The starting design was a 122-residue nanobody (VHH) set against a bacterial carrier domain-containing protein, of which the sequence here may be a single domain.

Target: MDIKEKLAALEDMMELDAGTLTPETLLSDIEEWDSLSALSYVVMMKDDFGKKVTGDVVRGFKTVKDIMDTME

Starting binder: QVQLQESGGGLVQPGGSLRLSCAASGFIFSEALMSWVRQAPGEGREWVSAIRPDSSRSYYADSVKGRFTIARDNVKNTLYLLMDSLKSDDTAVYYCARFDLDGDDGDFFTIWGQGTQVTVSS

Every structure and binding outcome described here was computed rather than measured. Residues are numbered sequentially along each chain, not by an antibody scheme.

The binder sat mainly on the target helix carrying Ser35, Leu36, Leu39 and Val43, covering it with Leu33 of CDR1, framework Trp47, Tyr59 of CDR2 and Phe99 of CDR3. On one side, binder Arg52 and Arg57 met the target's acidic Asp34 and Glu15. On the other, binder Leu101 and Phe108 reached the target stretch from Val53 to Arg59. Each mutant was compared with the baseline, the best design up to that point.

## Mutant 1: position 52

Histidine went in place of Arg52, a CDR2 residue that formed a salt bridge with target Asp34 and lay against Leu36. Predicted binding persisted essentially unchanged, and the baseline stayed. His52 only grazed Asp34, but binder Arg57 took over the salt bridge and hydrogen-bonded to target Ser37, which may have compensated.

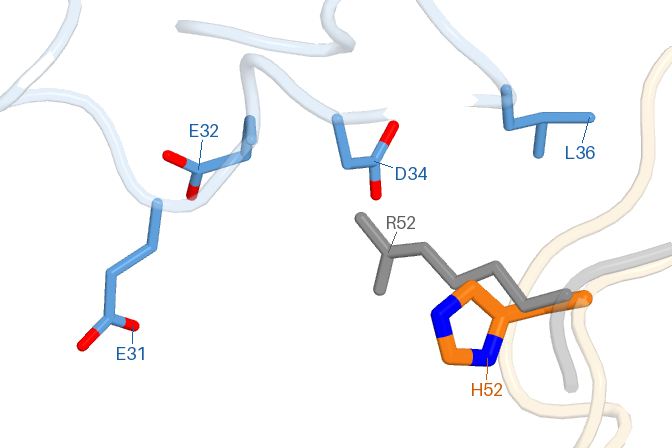
Histidine (orange) in place of Arg52 (gray), with target Glu31, Glu32, Asp34 and Leu36 in blue. The close-ups each come from a single predicted structure, whose polar contacts are dashed; a bond that most other predictions lack is treated as absent in the text.

## Mutant 2: position 105

Arginine in place of Asp105 reversed a CDR3 charge that lightly brushed target Asp56. This was predicted to leave the binder about as good as before, and was not kept. Arg105 found no lasting contact, so the opposite charges apparently never paired.

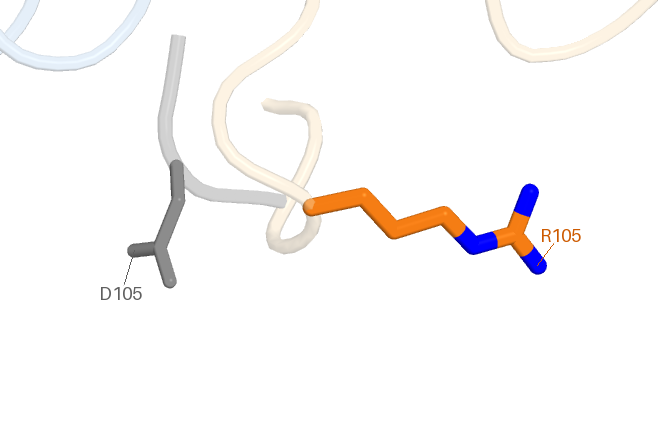
Arginine in place of Asp105, with the old binder laid onto the new pose and no target residue near enough to draw.

## Mutant 3: position 54

Asparagine went in place of Asp54, a CDR2 residue with no consistent target contact. According to the prediction, this mutant bound worse than the baseline, and it was dropped. It could not be placed reliably on the target, and the contacts did not explain the loss.

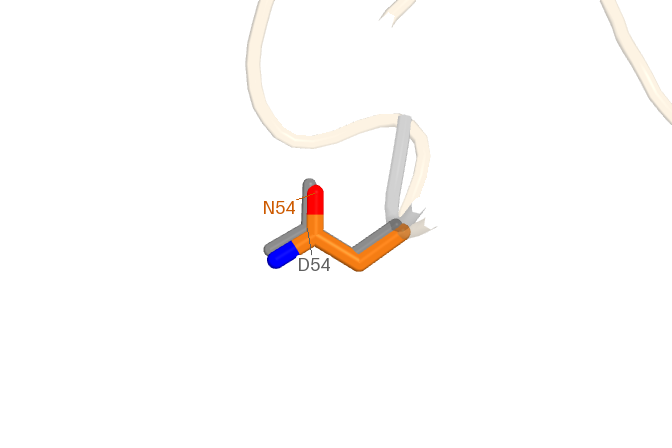
Asparagine in place of Asp54, laid onto the earlier design's pose, with no target residue near enough to draw.

## Mutant 4: position 50

Valine in place of Ala50 enlarged a CDR2 side chain that just reached target Leu36 and Leu39. The target was expected to find this a looser partner, so alanine stayed. No dependable binding geometry emerged; perhaps the space was too small for a branched side chain.

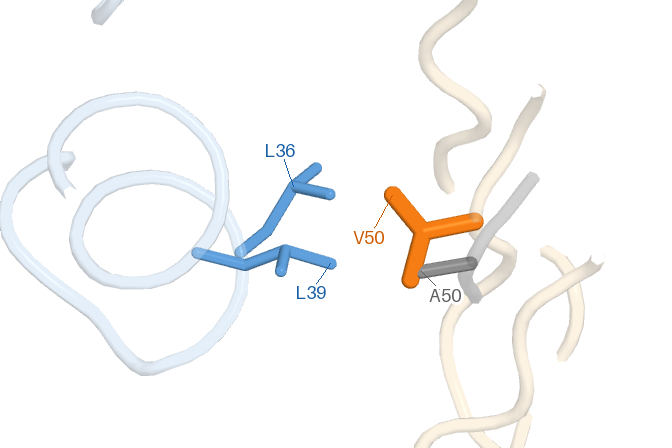
Valine in place of Ala50, beside target Leu36 and Leu39.

## Mutant 5: position 101

Phenylalanine went in place of Leu101, which rested on target Ala38 and Val58 and made a backbone hydrogen bond to Arg59. Grafting it onto the baseline loosened the predicted grip, and leucine remained. The mutant's placement was uncertain, but a rigid ring may have been too bulky for the site.

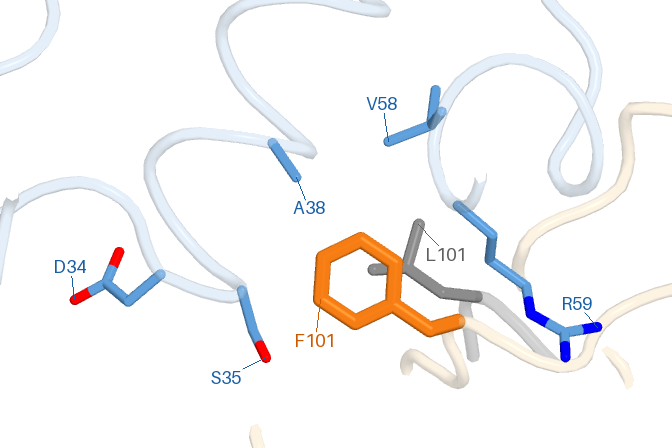
Phenylalanine in place of Leu101, with target Ser35, Ala38, Val58 and Arg59.

## Mutant 6: position 57

Glutamine went in place of Arg57, which lay along target Glu15 and Leu36. This binder was computed to bind less avidly than the baseline and was set aside. Its contacts could not be assigned with confidence, though losing a positive charge beside an acidic patch was a plausible cause.

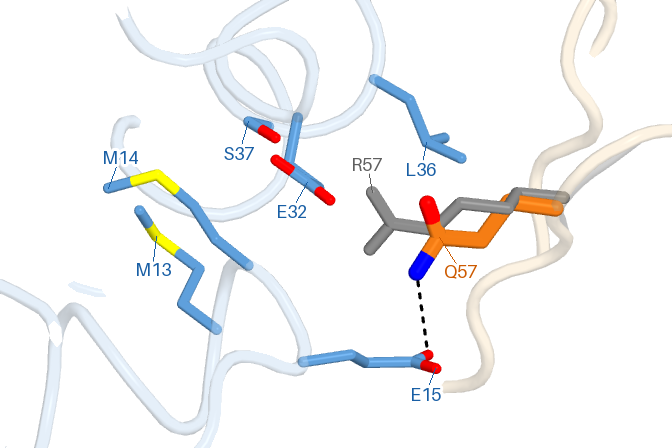
Glutamine in place of Arg57, near target Met13, Glu15, Glu32 and Leu36.

## Mutant 7: positions 59 and 99

This mutant had isoleucine in place of Tyr59 and tyrosine in place of Phe99; both old rings touched target Leu39. Modelled binding stayed about level, so the pair was not adopted. Ile59 met target Leu36, Leu39 and Ser40, Tyr99 met Ser35 and Leu39, and binder Phe109 also reached Leu39. Either both mutations were neutral or their effects cancelled.

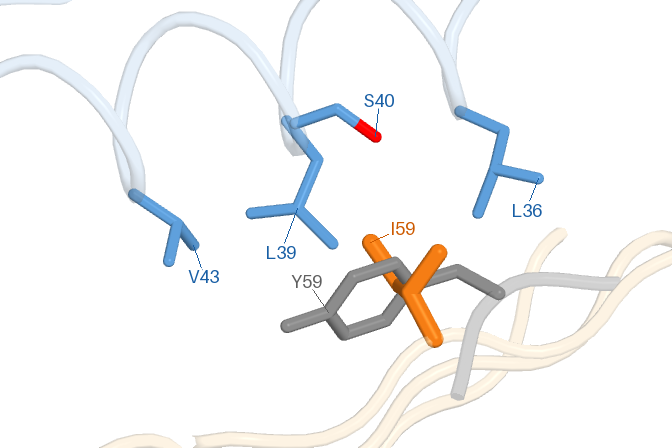
Isoleucine in place of Tyr59, with target Leu36, Leu39, Ser40 and Val43.

## Mutant 8: position 59

Isoleucine in place of Tyr59 now came alone, again removing a ring from target Leu39. It was predicted to make a better binder and entered the baseline. Ile59 settled against target Leu36 and Ser40, while binder Phe109 gained Leu39. A compact aliphatic side chain probably fitted this helix face better, and by comparison Tyr99 seemed to have offset that benefit in the previous mutant.

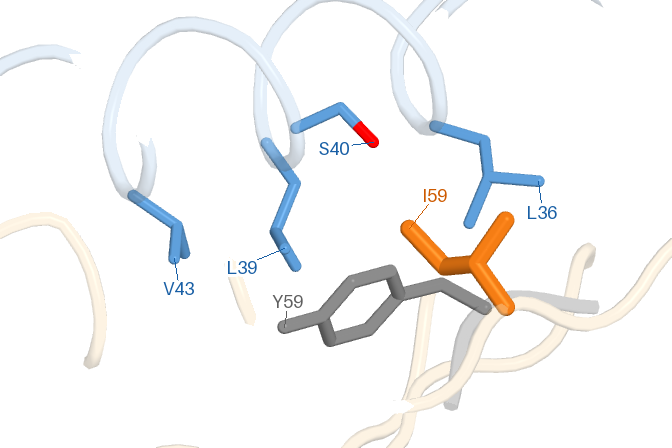
Isoleucine in place of Tyr59, facing target Leu36, Leu39, Ser40 and Val43.

## Mutant 9: position 108

Leucine went in place of Phe108, whose ring spanned target Val42, Val53, Thr54 and Gly55. By prediction, the mutant bound better, and it became the baseline. Leu108 retained only Gly55, while binder Leu33 gained target Leu39. The smaller side chain may have let the rest of the binder seat more comfortably, despite touching less itself.

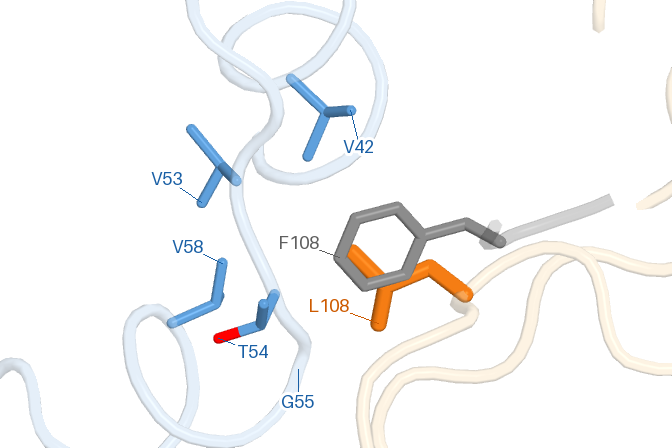
Leucine in place of Phe108, with target Val42, Val53, Thr54, Gly55 and Val58.

## Mutant 10: position 52

Tyrosine went in place of Arg52, still paired with target Asp34 and touching Leu36. The modelled result was a looser partner for the target, so arginine stayed. Tyr52 contacted both residues and hydrogen-bonded to Asp34, probably a poor substitute for the salt bridge. Unlike in the histidine mutant, binder Arg57 did not take that bridge over.

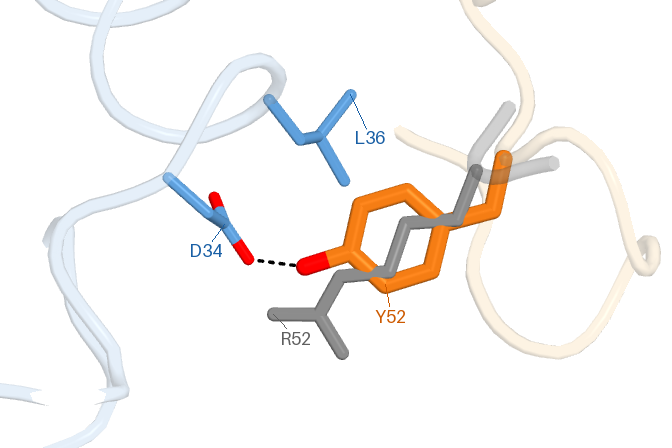
Tyrosine in place of Arg52, beside target Asp34 and Leu36.

## Mutant 11: positions 102 and 106

CDR3 received tryptophan in place of Asp102 and threonine in place of Gly106. The old residues had only skimmed target Arg59 and Thr54, respectively. Together the mutations improved the computed grip, and both were carried forward. Trp102 lay against target Arg59, and Thr106 formed a backbone-to-backbone hydrogen bond with target Gly55. Indole rings pair well with arginine, and replacing glycine can stiffen a loop, but neither mutation was tested alone.

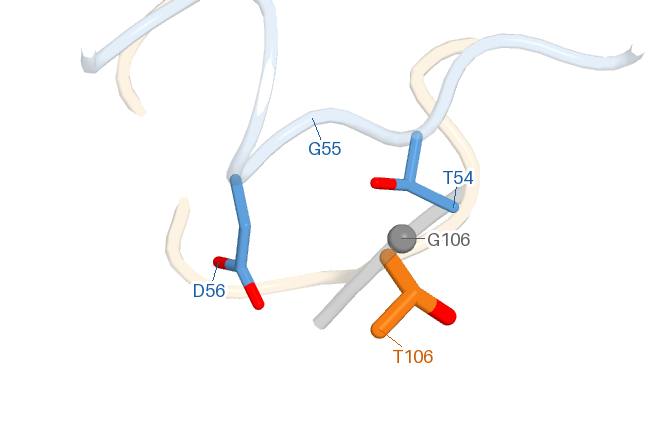
Threonine in place of Gly106, with target Thr54, Gly55 and Asp56.

## Mutant 12: positions 28 and 59

Threonine in place of Ile28, a CDR1 residue without regular target contact, accompanied phenylalanine in place of Ile59, which touched target Leu36. This binder was expected to bind far less avidly and was discarded. Thr28 remained out of contact, while Phe59 traded Leu36 for target Ser40. That cast suspicion on position 59 without isolating it.

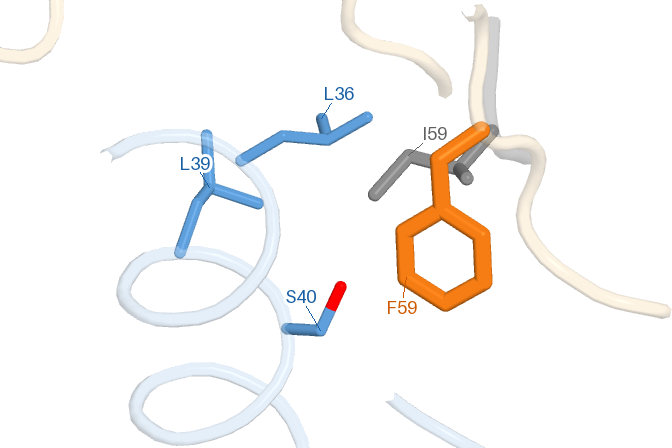
Phenylalanine in place of Ile59, with target Leu36, Leu39 and Ser40.

## Mutant 13: positions 59 and 103

Phenylalanine in place of Ile59, the neighbour of target Leu36, was paired with alanine in place of Gly103, whose backbone hydrogen-bonded to target Arg59. Predicted binding deteriorated sharply, and the baseline stood. Ala103 kept the hydrogen bond, and Phe59 touched target Leu36 and Ser40, while binder Leu108 gained target Val42. These contacts did not account for the decline.

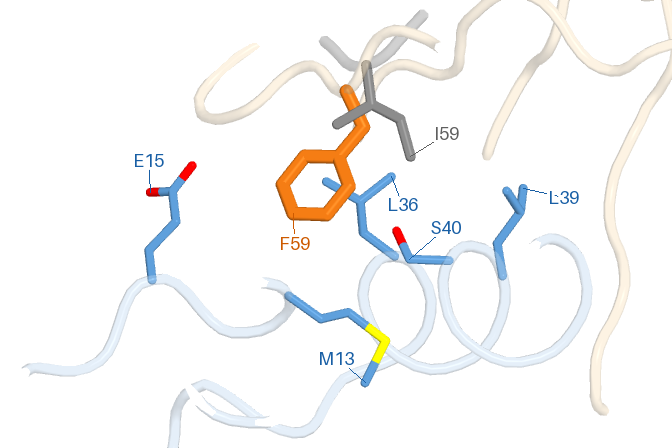
Phenylalanine in place of Ile59, among target Met13, Glu15, Leu36, Leu39 and Ser40.

## Mutant 14: position 59

Phenylalanine in place of Ile59, against target Leu36, was the sole mutation here. It was predicted to leave a far poorer binder, so isoleucine stayed. The ring lay on target Ser40 instead of Leu36. This mutation was thus enough to explain the two preceding losses. Since tyrosine had also trailed isoleucine, the site probably disfavored aromatic bulk.

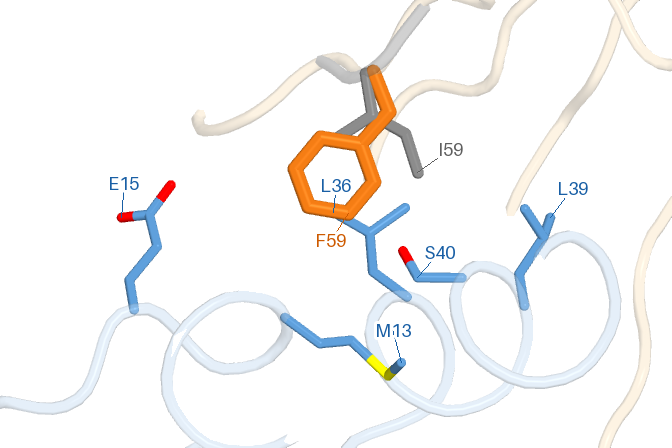
Phenylalanine in place of Ile59, near target Met13, Glu15, Leu36, Leu39 and Ser40.

## Mutant 15: position 101

Histidine went in place of Leu101, which still covered target Ala38 and Val58 and bonded through its backbone to Arg59. The prediction had it binding far worse, and it was rejected. His101 held no stable contact. Binder Trp102 picked up Ala38 and Val58, but binder Phe99 lost target Ala38 and Leu39, and binder Ala50 lost Leu39. Taken with the phenylalanine result, this suggested a site needing both leucine's shape and its hydrophobicity.

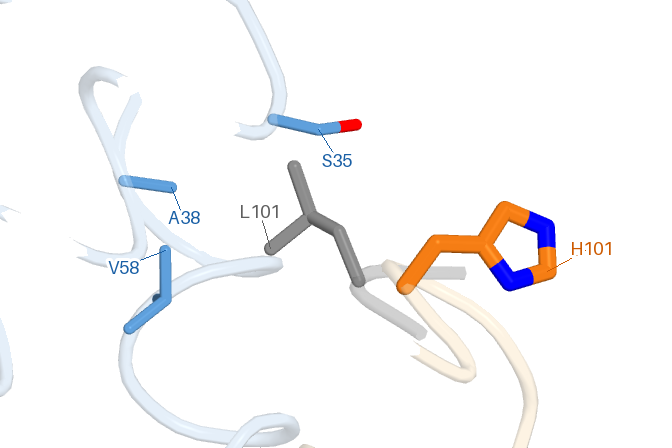
Histidine in place of Leu101, with target Ser35, Ala38 and Val58.

## Mutant 16: positions 59 and 109

Phenylalanine in place of Ile59 came with alanine in place of Phe109; the old residues touched target Leu36 and Leu39, respectively. The target was predicted to find this a much looser partner, and neither mutation was kept. Phe59 spread over target Leu36, Leu39, Ser40 and Val43, but binder Ala109 and Leu33 no longer held Leu39. Removing one ring evidently did not rescue the other, and the alanine's own effect remained unknown.

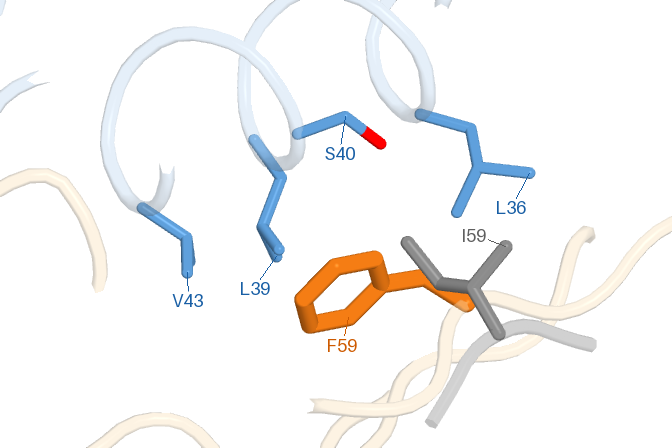
Phenylalanine in place of Ile59, beside target Leu36, Leu39, Ser40 and Val43.

## Mutant 17: position 28

Threonine alone went in place of Ile28, which had no persistent target contact. Adding it left the modelled grip about the same, and the baseline was retained. Thr28 likewise stayed clear of the target, probably explaining the indifference, although binder Phe99 gained target Val42.

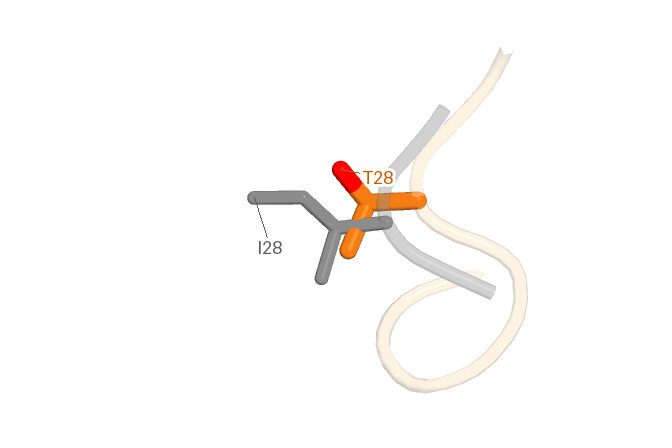
Threonine in place of Ile28, with no target residue near enough to draw.

## The resulting design and what the target favored

The best design was mutant 11, carrying isoleucine in place of Tyr59, tryptophan in place of Asp102, threonine in place of Gly106 and leucine in place of Phe108. It was predicted to bind far better than the start, with moderate confidence in its interface.

Final binder: QVQLQESGGGLVQPGGSLRLSCAASGFIFSEALMSWVRQAPGEGREWVSAIRPDSSRSIYADSVKGRFTIARDNVKNTLYLLMDSLKSDDTAVYYCARFDLWGDDTDLFTIWGQGTQVTVSS

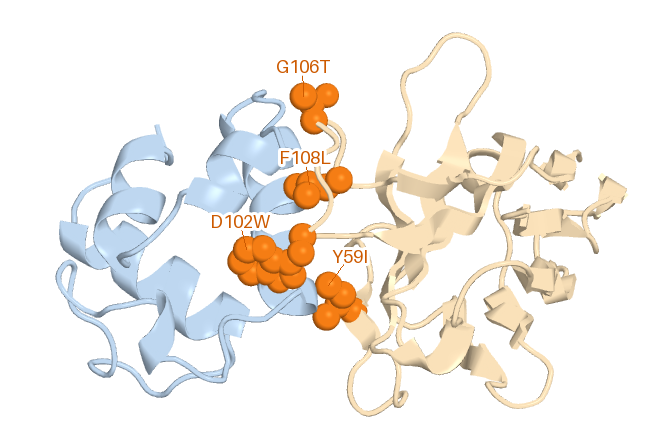
The whole final complex, with the target pale blue, the binder pale orange and the side chains that differ from the start as orange spheres.

The predictions favored a closely fitted hydrophobic core over target Leu36, Ala38, Leu39 and Val58. Its clearest requirements were aliphatic side chains at binder Ile59 and Leu101 and a small one at Ala50. Binder Leu33, Trp47, Phe99 and Phe109 completed the cover over target Leu39, though none was mutated alone.

Around that core, they favored arginines at binder positions 52 and 57, facing target Asp34 and Glu15. In CDR3 they preferred leucine to phenylalanine at 108, along with the pair Trp102 and Thr106 against target Arg59 and Gly55.

They argued against rings at binder positions 59 and 101, valine at 50, tyrosine at 52 and probably 99, and neutral amides in place of Arg57 or Asp54. Overall, they appeared to reward fitting shape and complementary charge more than added bulk.